A protein surface that mixes charged side chains with small nonpolar patches and exposed backbone poses a problem of compensation: a binder must repay the cost of stripping water from polar groups while fitting closely against the hydrocarbon between them. A DUF1330 domain-containing protein presented such a surface, spread over helices, strands and loops, to a nanobody of 123 residues.

Target sequence: MSAYVVFTRESTSDAEQMAQYAEKAPLAREGRDLTPLAFYGKFEVLEGSDIEGAVILRFPDMAAAREWYNSPEYQDALQHRLKGANYRVFIIEGLKETV

Starting nanobody: QVQLVETGGGLVQAGGSLRLSCVASGGTISGYYVGWFRQAPGKERDFVAGIDWNGALTYYQDSVKGRFTISRDNAKNTVYLQMNSLKPEDTAVYYCKARDSLVTKGRRSDPVWGRGTLVTVSS

Modelled complex:
Amino acid sequence: MSAYVVFTRESTSDAEQMAQYAEKAPLAREGRDLTPLAFYGKFEVLEGSDIEGAVILRFPDMAAAREWYNSPEYQDALQHRLKGANYRVFIIEGLKETV
Amino acid sequence: QVQLVETGGGLVQAGGSLRLSCVASGGTISGYYVGWFRQAPGKERDFVAGIDWNGALTYYQDSVKGRFTISRDNAKNTVYLQMNSLKPEDTAVYYCKARDSLVTKGRRSDPVWGRGTLVTVSS
Repeated sequence: MSAYVVFTRESTSDAEQMAQYAEKAPLAREGRDLTPLAFYGKFEVLEGSDIEGAVILRFPDMAAAREWYNSPEYQDALQHRLKGANYRVFIIEGLKETV
Repeated sequence: QVQLVETGGGLVQAGGSLRLSCVASGGTISGYYVGWFRQAPGKERDFVAGIDWNGALTYYQDSVKGRFTISRDNAKNTVYLQMNSLKPEDTAVYYCKARDSLVTKGRRSDPVWGRGTLVTVSS
């Protein structure tokens, strides 16, 4: 079953750190079986606290999502994101796909 | 393969303005993160400004915030850097760099650099 990594960017405190994250994060996606479904597109907050943007990545399964997150490439990029912004990030298992 | 060419550099007096263009060929940059970097004589190449693939997020070095504006026109395959209120310290070779931010399965995303354009700000 597919897995989805959902990011919401809640606030930004250091734009230069976030620029470095933006430079490095694509390196962690290279060669991996993932599909960006939404990537900082237009959004509308319907309920709850404001956000600055959101990303949804689809992976073939939960294990693939964890492997990406724990990869050396992503962990290197992550250090900049942790310094530069406040996000919520989680993995959720998808429904069984039908043809 | 995507190739980048910077244009718009030149000599300008302090307080003046220039608009740099980063024109892509050999492929579209509509899915690319694009950054401007600069290298002053005897210094390392430093980040200046960046823009995400759809223009929704922009990033600026503190020293240029409020003076420089990055923008993109994906229909023209071009990223711009509007530089206002130029100072002698802005003198450098300016480079654009692009990386496919939406790369997936089976693709490598090596960055592409332009060859640079010289900006000289006289006092």

All structures and changes in binding described here were predicted by computation rather than observed. Numbering runs sequentially along each chain and follows no antibody scheme.

In the starting model, the binder's Tyr33 in CDR1 lay against the target's helical Ala22 and Glu23. CDR2 met the target's Phe39 and Tyr40, while Lys97 and Arg99 of CDR3 formed salt bridges with its Glu23 and Glu30, respectively. Each design was made from, and compared with, the best so far, called the parent.

The first design carried leucine in place of Tyr33, serine in place of Asp52, glycine in place of Val103 and methionine in place of Asp110. It was disfavored by the calculation. The parent's Tyr33 had rested on the target's helix and its Val103 on Glu30, but the variant could not be placed reliably, and no single substitution could be blamed.

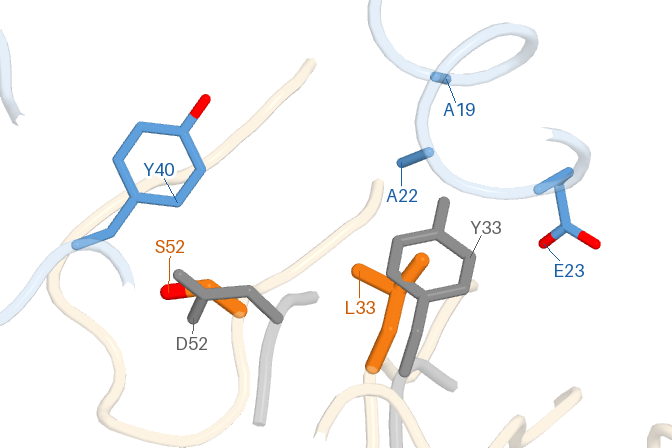
Leucine in place of Tyr33 and serine in place of Asp52 near target Ala22, Glu23 and Tyr40, with old side chains gray, new ones orange and target residues blue. Each close-up shows one of several predicted models, with close polar atoms joined by dashes; only those that persist from model to model count as bonds in the text.

Asparagine in place of Tyr33, proline in place of Arg99, tyrosine in place of Arg107 and lysine in place of Ser109 were together predicted to diminish binding. No dependable pose emerged. Proline cannot reproduce arginine's salt bridge to the target's Glu30, one of several possible costs.

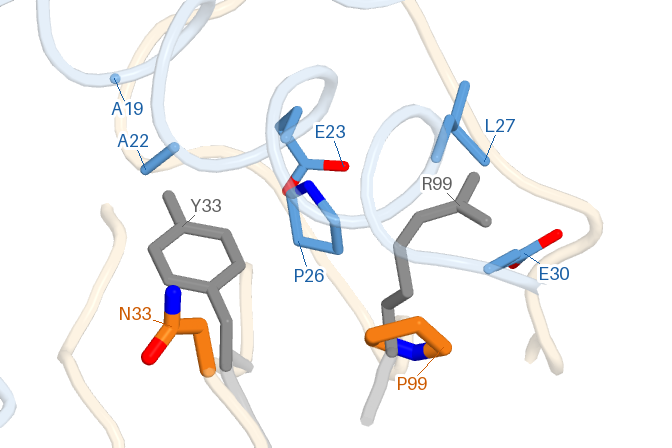
Asparagine in place of Tyr33 and proline in place of Arg99, overlaid on the parent's pose near target Glu23, Pro26 and Glu30.

Phenylalanine in place of Tyr33, with aspartate in place of Gly106, was predicted to stabilize the complex, and this design became the parent. Without its hydroxyl, the ring lay on the target's Ala19 and Ala22, whose methyl groups suit a nonpolar partner. Asp106 made no lasting contact, while the binder's Tyr59 gained a hydrogen bond to the target's Arg9. The contributions of the two substitutions were not separated.

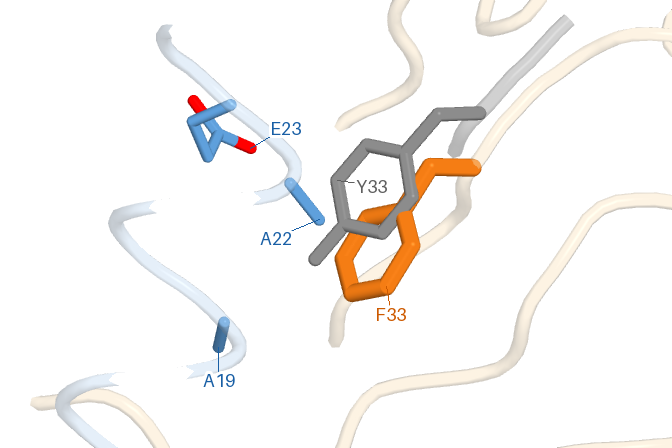
Phenylalanine in place of Tyr33 beside target Ala19, Ala22 and Glu23.

Tyrosine in place of Ser101 was computed to be unfavorable. Serine had bonded to the target's Arg29 through its backbone, which tyrosine could in principle also do. The large ring may have crowded that close approach, although the variant's position was too uncertain to show this.

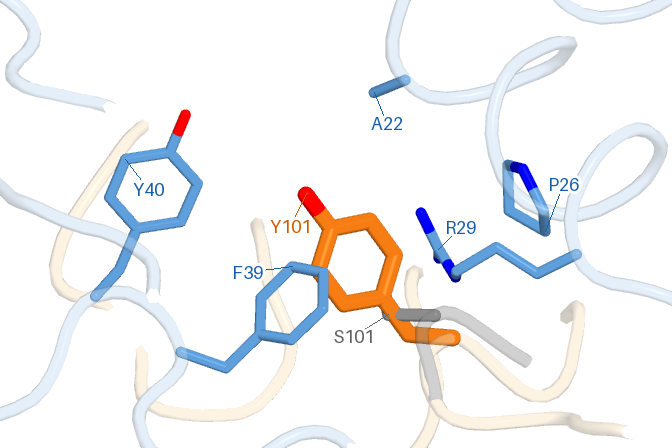
Tyrosine in place of Ser101 among target Pro26, Arg29, Phe39 and Tyr40.

Asparagine in place of Tyr59, glutamine in place of Lys97, alanine in place of Ser101 and serine in place of Thr104 were strongly disfavored by the calculation. The design removed both the phenol that bonded to the target's Arg9 and the charge that paired with its Glu23. Either loss could have mattered, but there was no trustworthy complex to inspect.

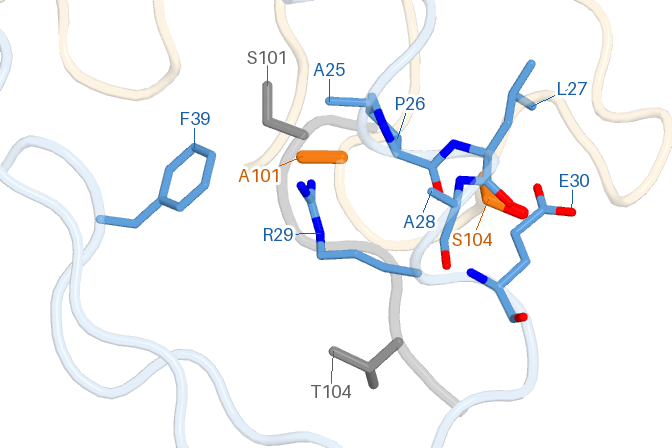
Serine in place of Thr104 and alanine in place of Ser101, overlaid on the parent's pose near target Pro26, Arg29 and Phe39.

Asparagine in place of Arg99, with tyrosine in place of Val103, was predicted to destabilize the complex. Arginine had reached the backbone of the target's Glu23, and valine had fitted against its Pro26 and Glu30. Asparagine may have been too short or tyrosine too bulky; the new geometry remained unresolved.

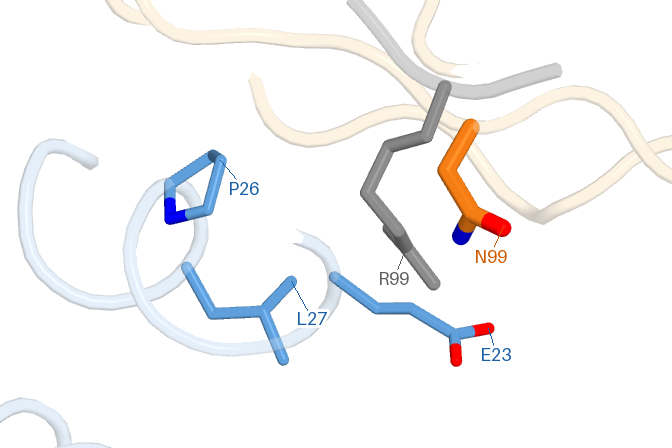
Asparagine in place of Arg99 near target Glu23, Pro26 and Leu27.

Histidine in place of Phe33 was predicted to diminish binding. Although its contacts could not be assigned, a smaller, more polar ring would plausibly be a poorer cover for the target's Ala19 and Ala22.

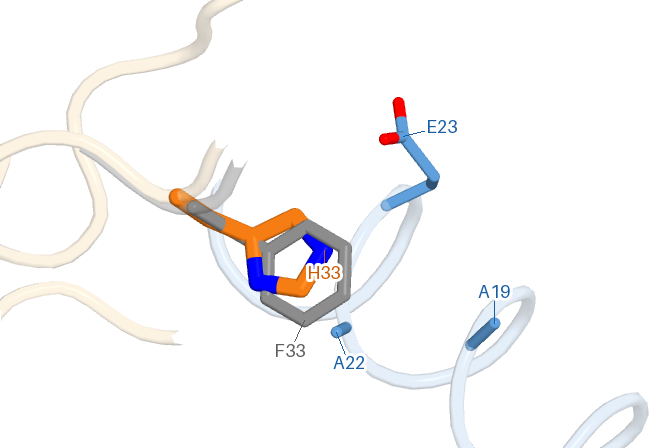
Histidine in place of Phe33 beside target Ala19, Ala22 and Glu23.

Arginine in place of Asp52, isoleucine in place of Leu102, leucine in place of Val103 and serine in place of Arg107 were computed to be highly unfavorable. The parent's Leu102 and Val103 had lain against the target's Phe39 and Pro26, respectively, whereas the other two residues only grazed the surface. Altered branching or the reversed charge at position 52 might have been responsible, but no reliable pose distinguished them.

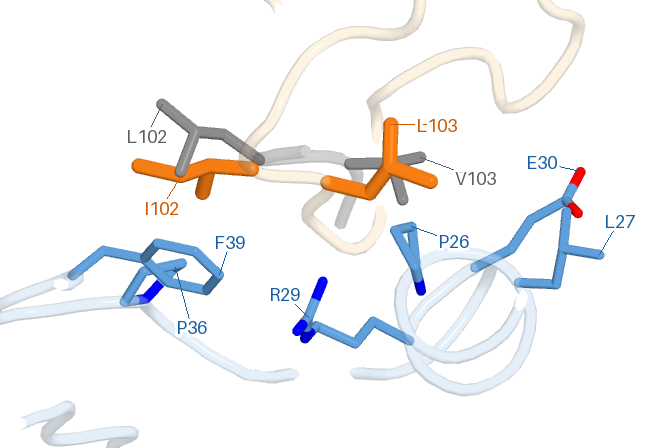
Leucine in place of Val103 and isoleucine in place of Leu102 near target Pro26, Glu30, Pro36 and Phe39.

Threonine in place of Arg108 was computed to be about neutral, and the parent was retained. Both side chains merely brushed the target's Glu30, suggesting that this positive charge contributed little. A new hydrogen bond from the binder's Ser109 to that glutamate brought no evident benefit.

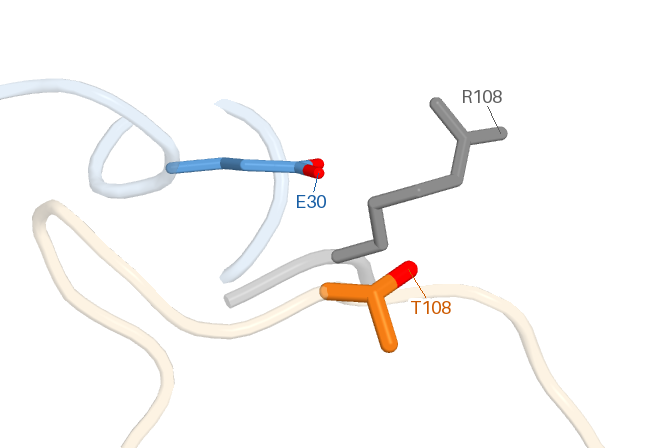
Threonine in place of Arg108 beside target Glu30.

Phenylalanine in place of Leu102 was predicted to boost binding and was carried forward. Leucine had engaged the target's Phe39, whereas the ring reached both Phe39 and Pro36. Aromatic faces associate well with proline and with other aromatics, so broader coverage of this strand probably explained the gain.

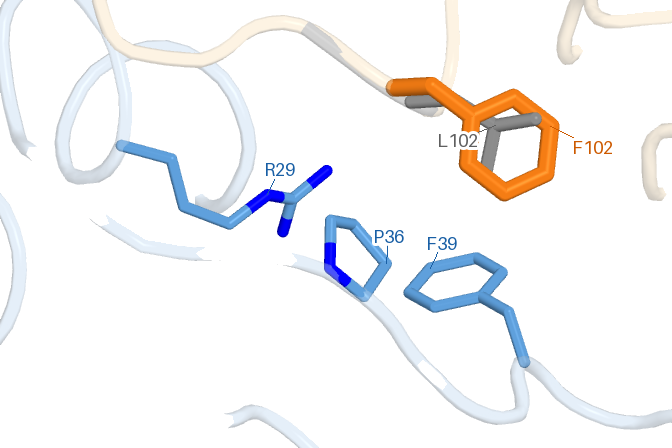
Phenylalanine in place of Leu102 near target Arg29, Pro36 and Phe39.

Phenylalanine in place of Tyr59 was predicted to destabilize the complex greatly. The ring touched the target's Arg9 and Met18, but the hydrogen bond to Arg9 disappeared, along with packing on Ala15 and Ala19. A hydroxyl that had been dispensable at binder position 33 thus appeared important here, where it had a polar partner.

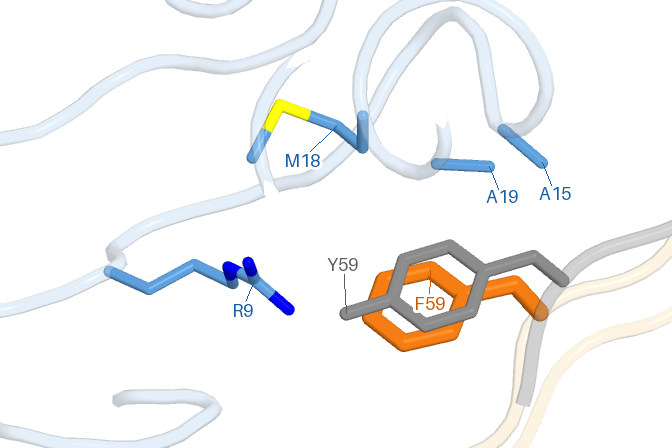
Phenylalanine in place of Tyr59 among target Arg9, Ala15, Met18 and Ala19.

Arginine in place of Thr104 was disfavored by the calculation. Contact with the target's Leu34 survived, but packing on Pro36 and a backbone-to-backbone hydrogen bond with Gly31 did not. The compact, branched threonine may have held the loop in a better shape.

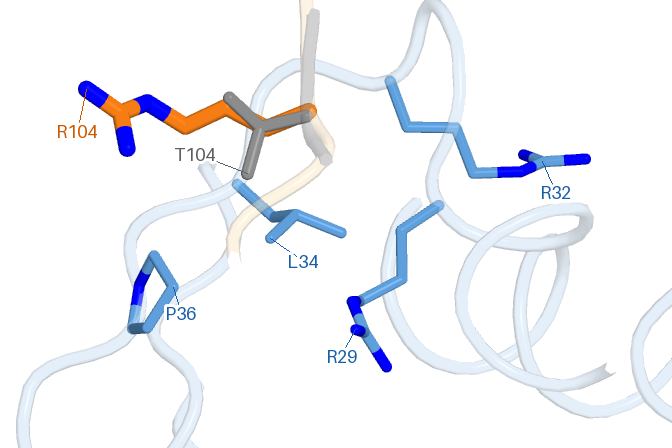
Arginine in place of Thr104 near target Arg29, Arg32, Leu34 and Pro36.

Leucine in place of Phe102, with alanine in place of Val103, was computed to be unfavorable. Leucine gave up the target's Pro36, and alanine lost valine's close fit against Pro26 and Glu30 and its backbone bond to Arg29. Undoing the earlier gain at position 102 could alone have explained the result, so the cost of alanine remained uncertain.

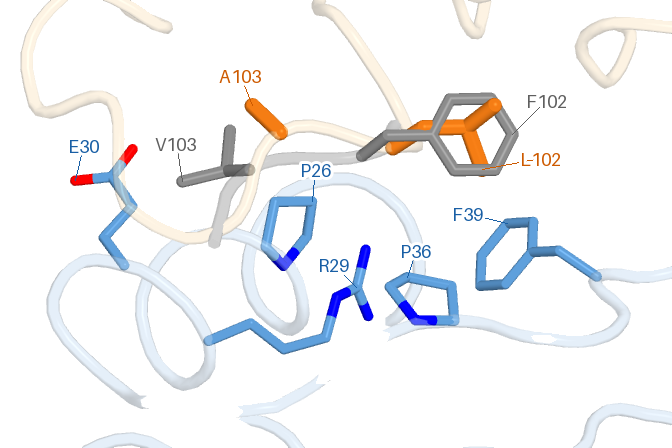
Leucine in place of Phe102 and alanine in place of Val103 near target Pro26, Glu30, Pro36 and Phe39.

Threonine in place of Trp53 was predicted to diminish binding sharply. Tryptophan had both leaned on the target's Phe39 and hydrogen-bonded to its backbone. Threonine scarcely reached that residue, so its hydroxyl was apparently on too short a side chain to serve.

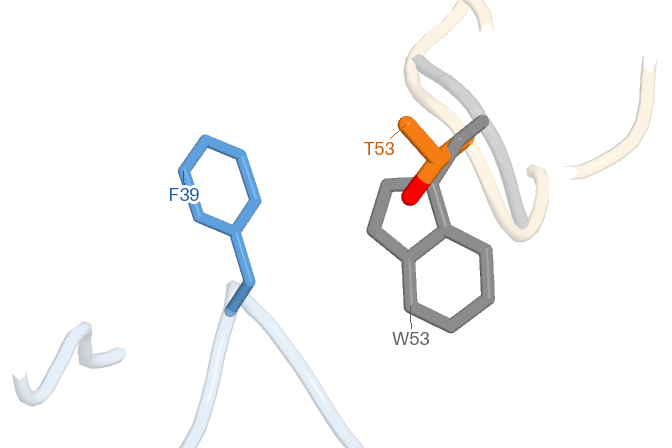
Threonine in place of Trp53 beside target Phe39.

Leucine in place of Phe33, serine in place of Asp52, lysine in place of Arg99 and alanine in place of Val103 were strongly disfavored by the calculation. Three of these shrank side chains that had met the target between Ala19 and Glu30, and lysine kept arginine's charge without its spread of hydrogen-bond donors. The losses may have accumulated, though no convincing arrangement of the complex was found.

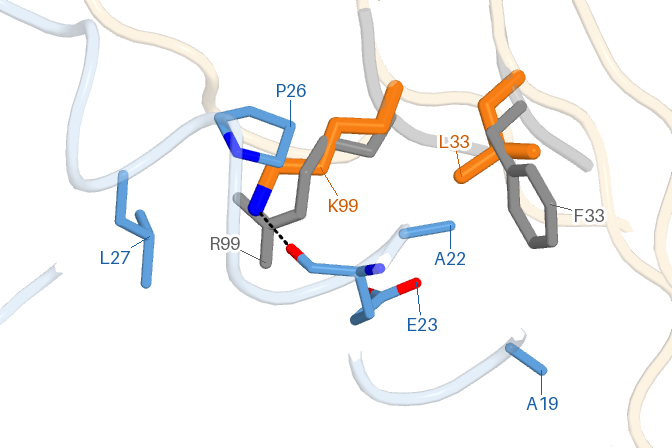
Lysine in place of Arg99 and leucine in place of Phe33 near target Ala19, Ala22, Glu23 and Pro26.

Leucine in place of Ala56 was favored by the calculation and gave the next parent. Alanine had made only glancing contact with the target's Tyr40, whereas leucine extended onto Gly41 and Lys42. Covering more of this loop probably outweighed the contact lost between the binder's Leu57 and the target's Arg9.

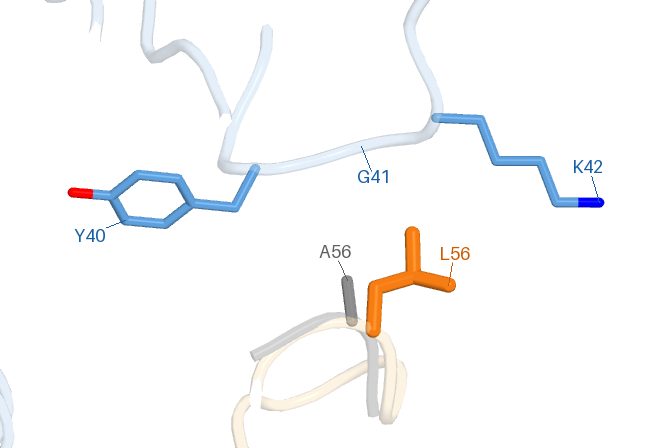
Leucine in place of Ala56 beside target Tyr40, Gly41 and Lys42.

Methionine in place of Asp52, tyrosine in place of Trp53, isoleucine in place of Leu57 and leucine in place of Pro111 were predicted to boost binding greatly, and all were kept. Where a carboxylate had hardly met the target, methionine laid a flexible nonpolar chain against Phe39 and Tyr40. Tyrosine preserved both of tryptophan's interactions with Phe39, isoleucine restored contact with Arg9, and Leu111 had no steady partner. The gain came despite the loss of a salt bridge from the binder's Arg99 to Glu23 and of the backbone bond from its Thr104 to Gly31. Better burial of the target's aromatic pair was a plausible cause, but no substitution was tested alone.

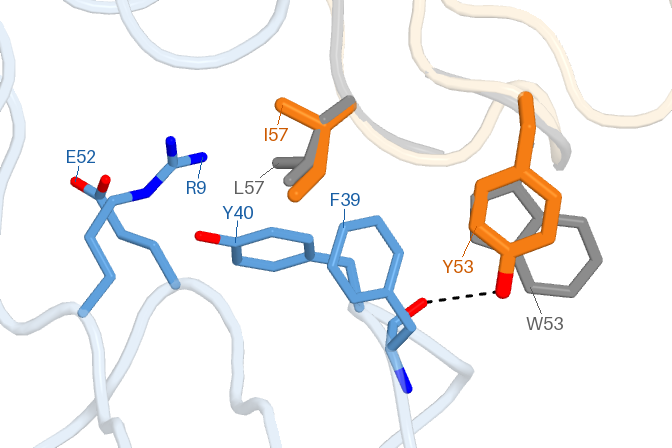
Isoleucine in place of Leu57 and tyrosine in place of Trp53 near target Arg9, Phe39, Tyr40 and Glu52.

That design was the best overall, with a confidently modelled interface and a large predicted advantage over the start. It differed from the starting nanobody by Phe33, Met52, Tyr53, Leu56, Ile57, Phe102, Asp106 and Leu111.

Final sequence: QVQLVETGGGLVQAGGSLRLSCVASGGTISGYFVGWFRQAPGKERDFVAGIMYNGLITYYQDSVKGRFTISRDNAKNTVYLQMNSLKPEDTAVYYCKARDSFVTKDRRSDLVWGRGTLVTVSS

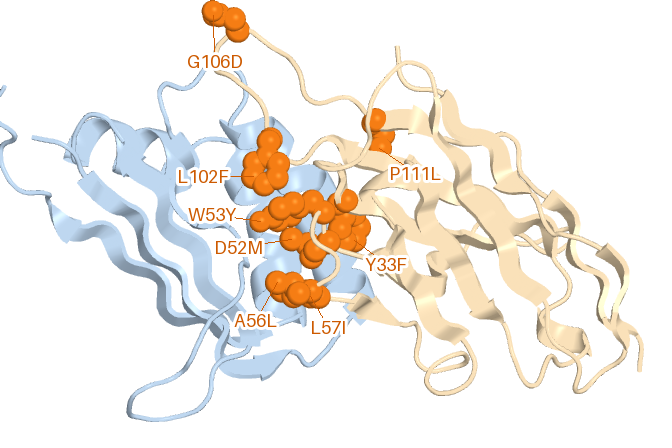
The whole final complex, with the target pale blue, the binder pale orange and side chains that differ from the start as orange spheres.

The predictions favored a binder that covered the target from Pro36 to Lys42 with largely nonpolar side chains: phenylalanine at 102, leucine at 56 and, as part of a combined change, methionine at 52 and isoleucine at 57. They favored rings able to pack and hydrogen-bond at once, namely tryptophan or tyrosine at 53 for the target's Phe39 and tyrosine at 59 for its Arg9. Along the helical face, the preferred binder set a benzene ring at 33 over the target's alanines and kept Lys97, Arg99 and Val103, although those three were only ever replaced alongside other residues. The calculation argued against histidine at 33, a short side chain such as threonine at 53, loss of the hydroxyl at 59, and the bulk of tyrosine at 101 or arginine at 104.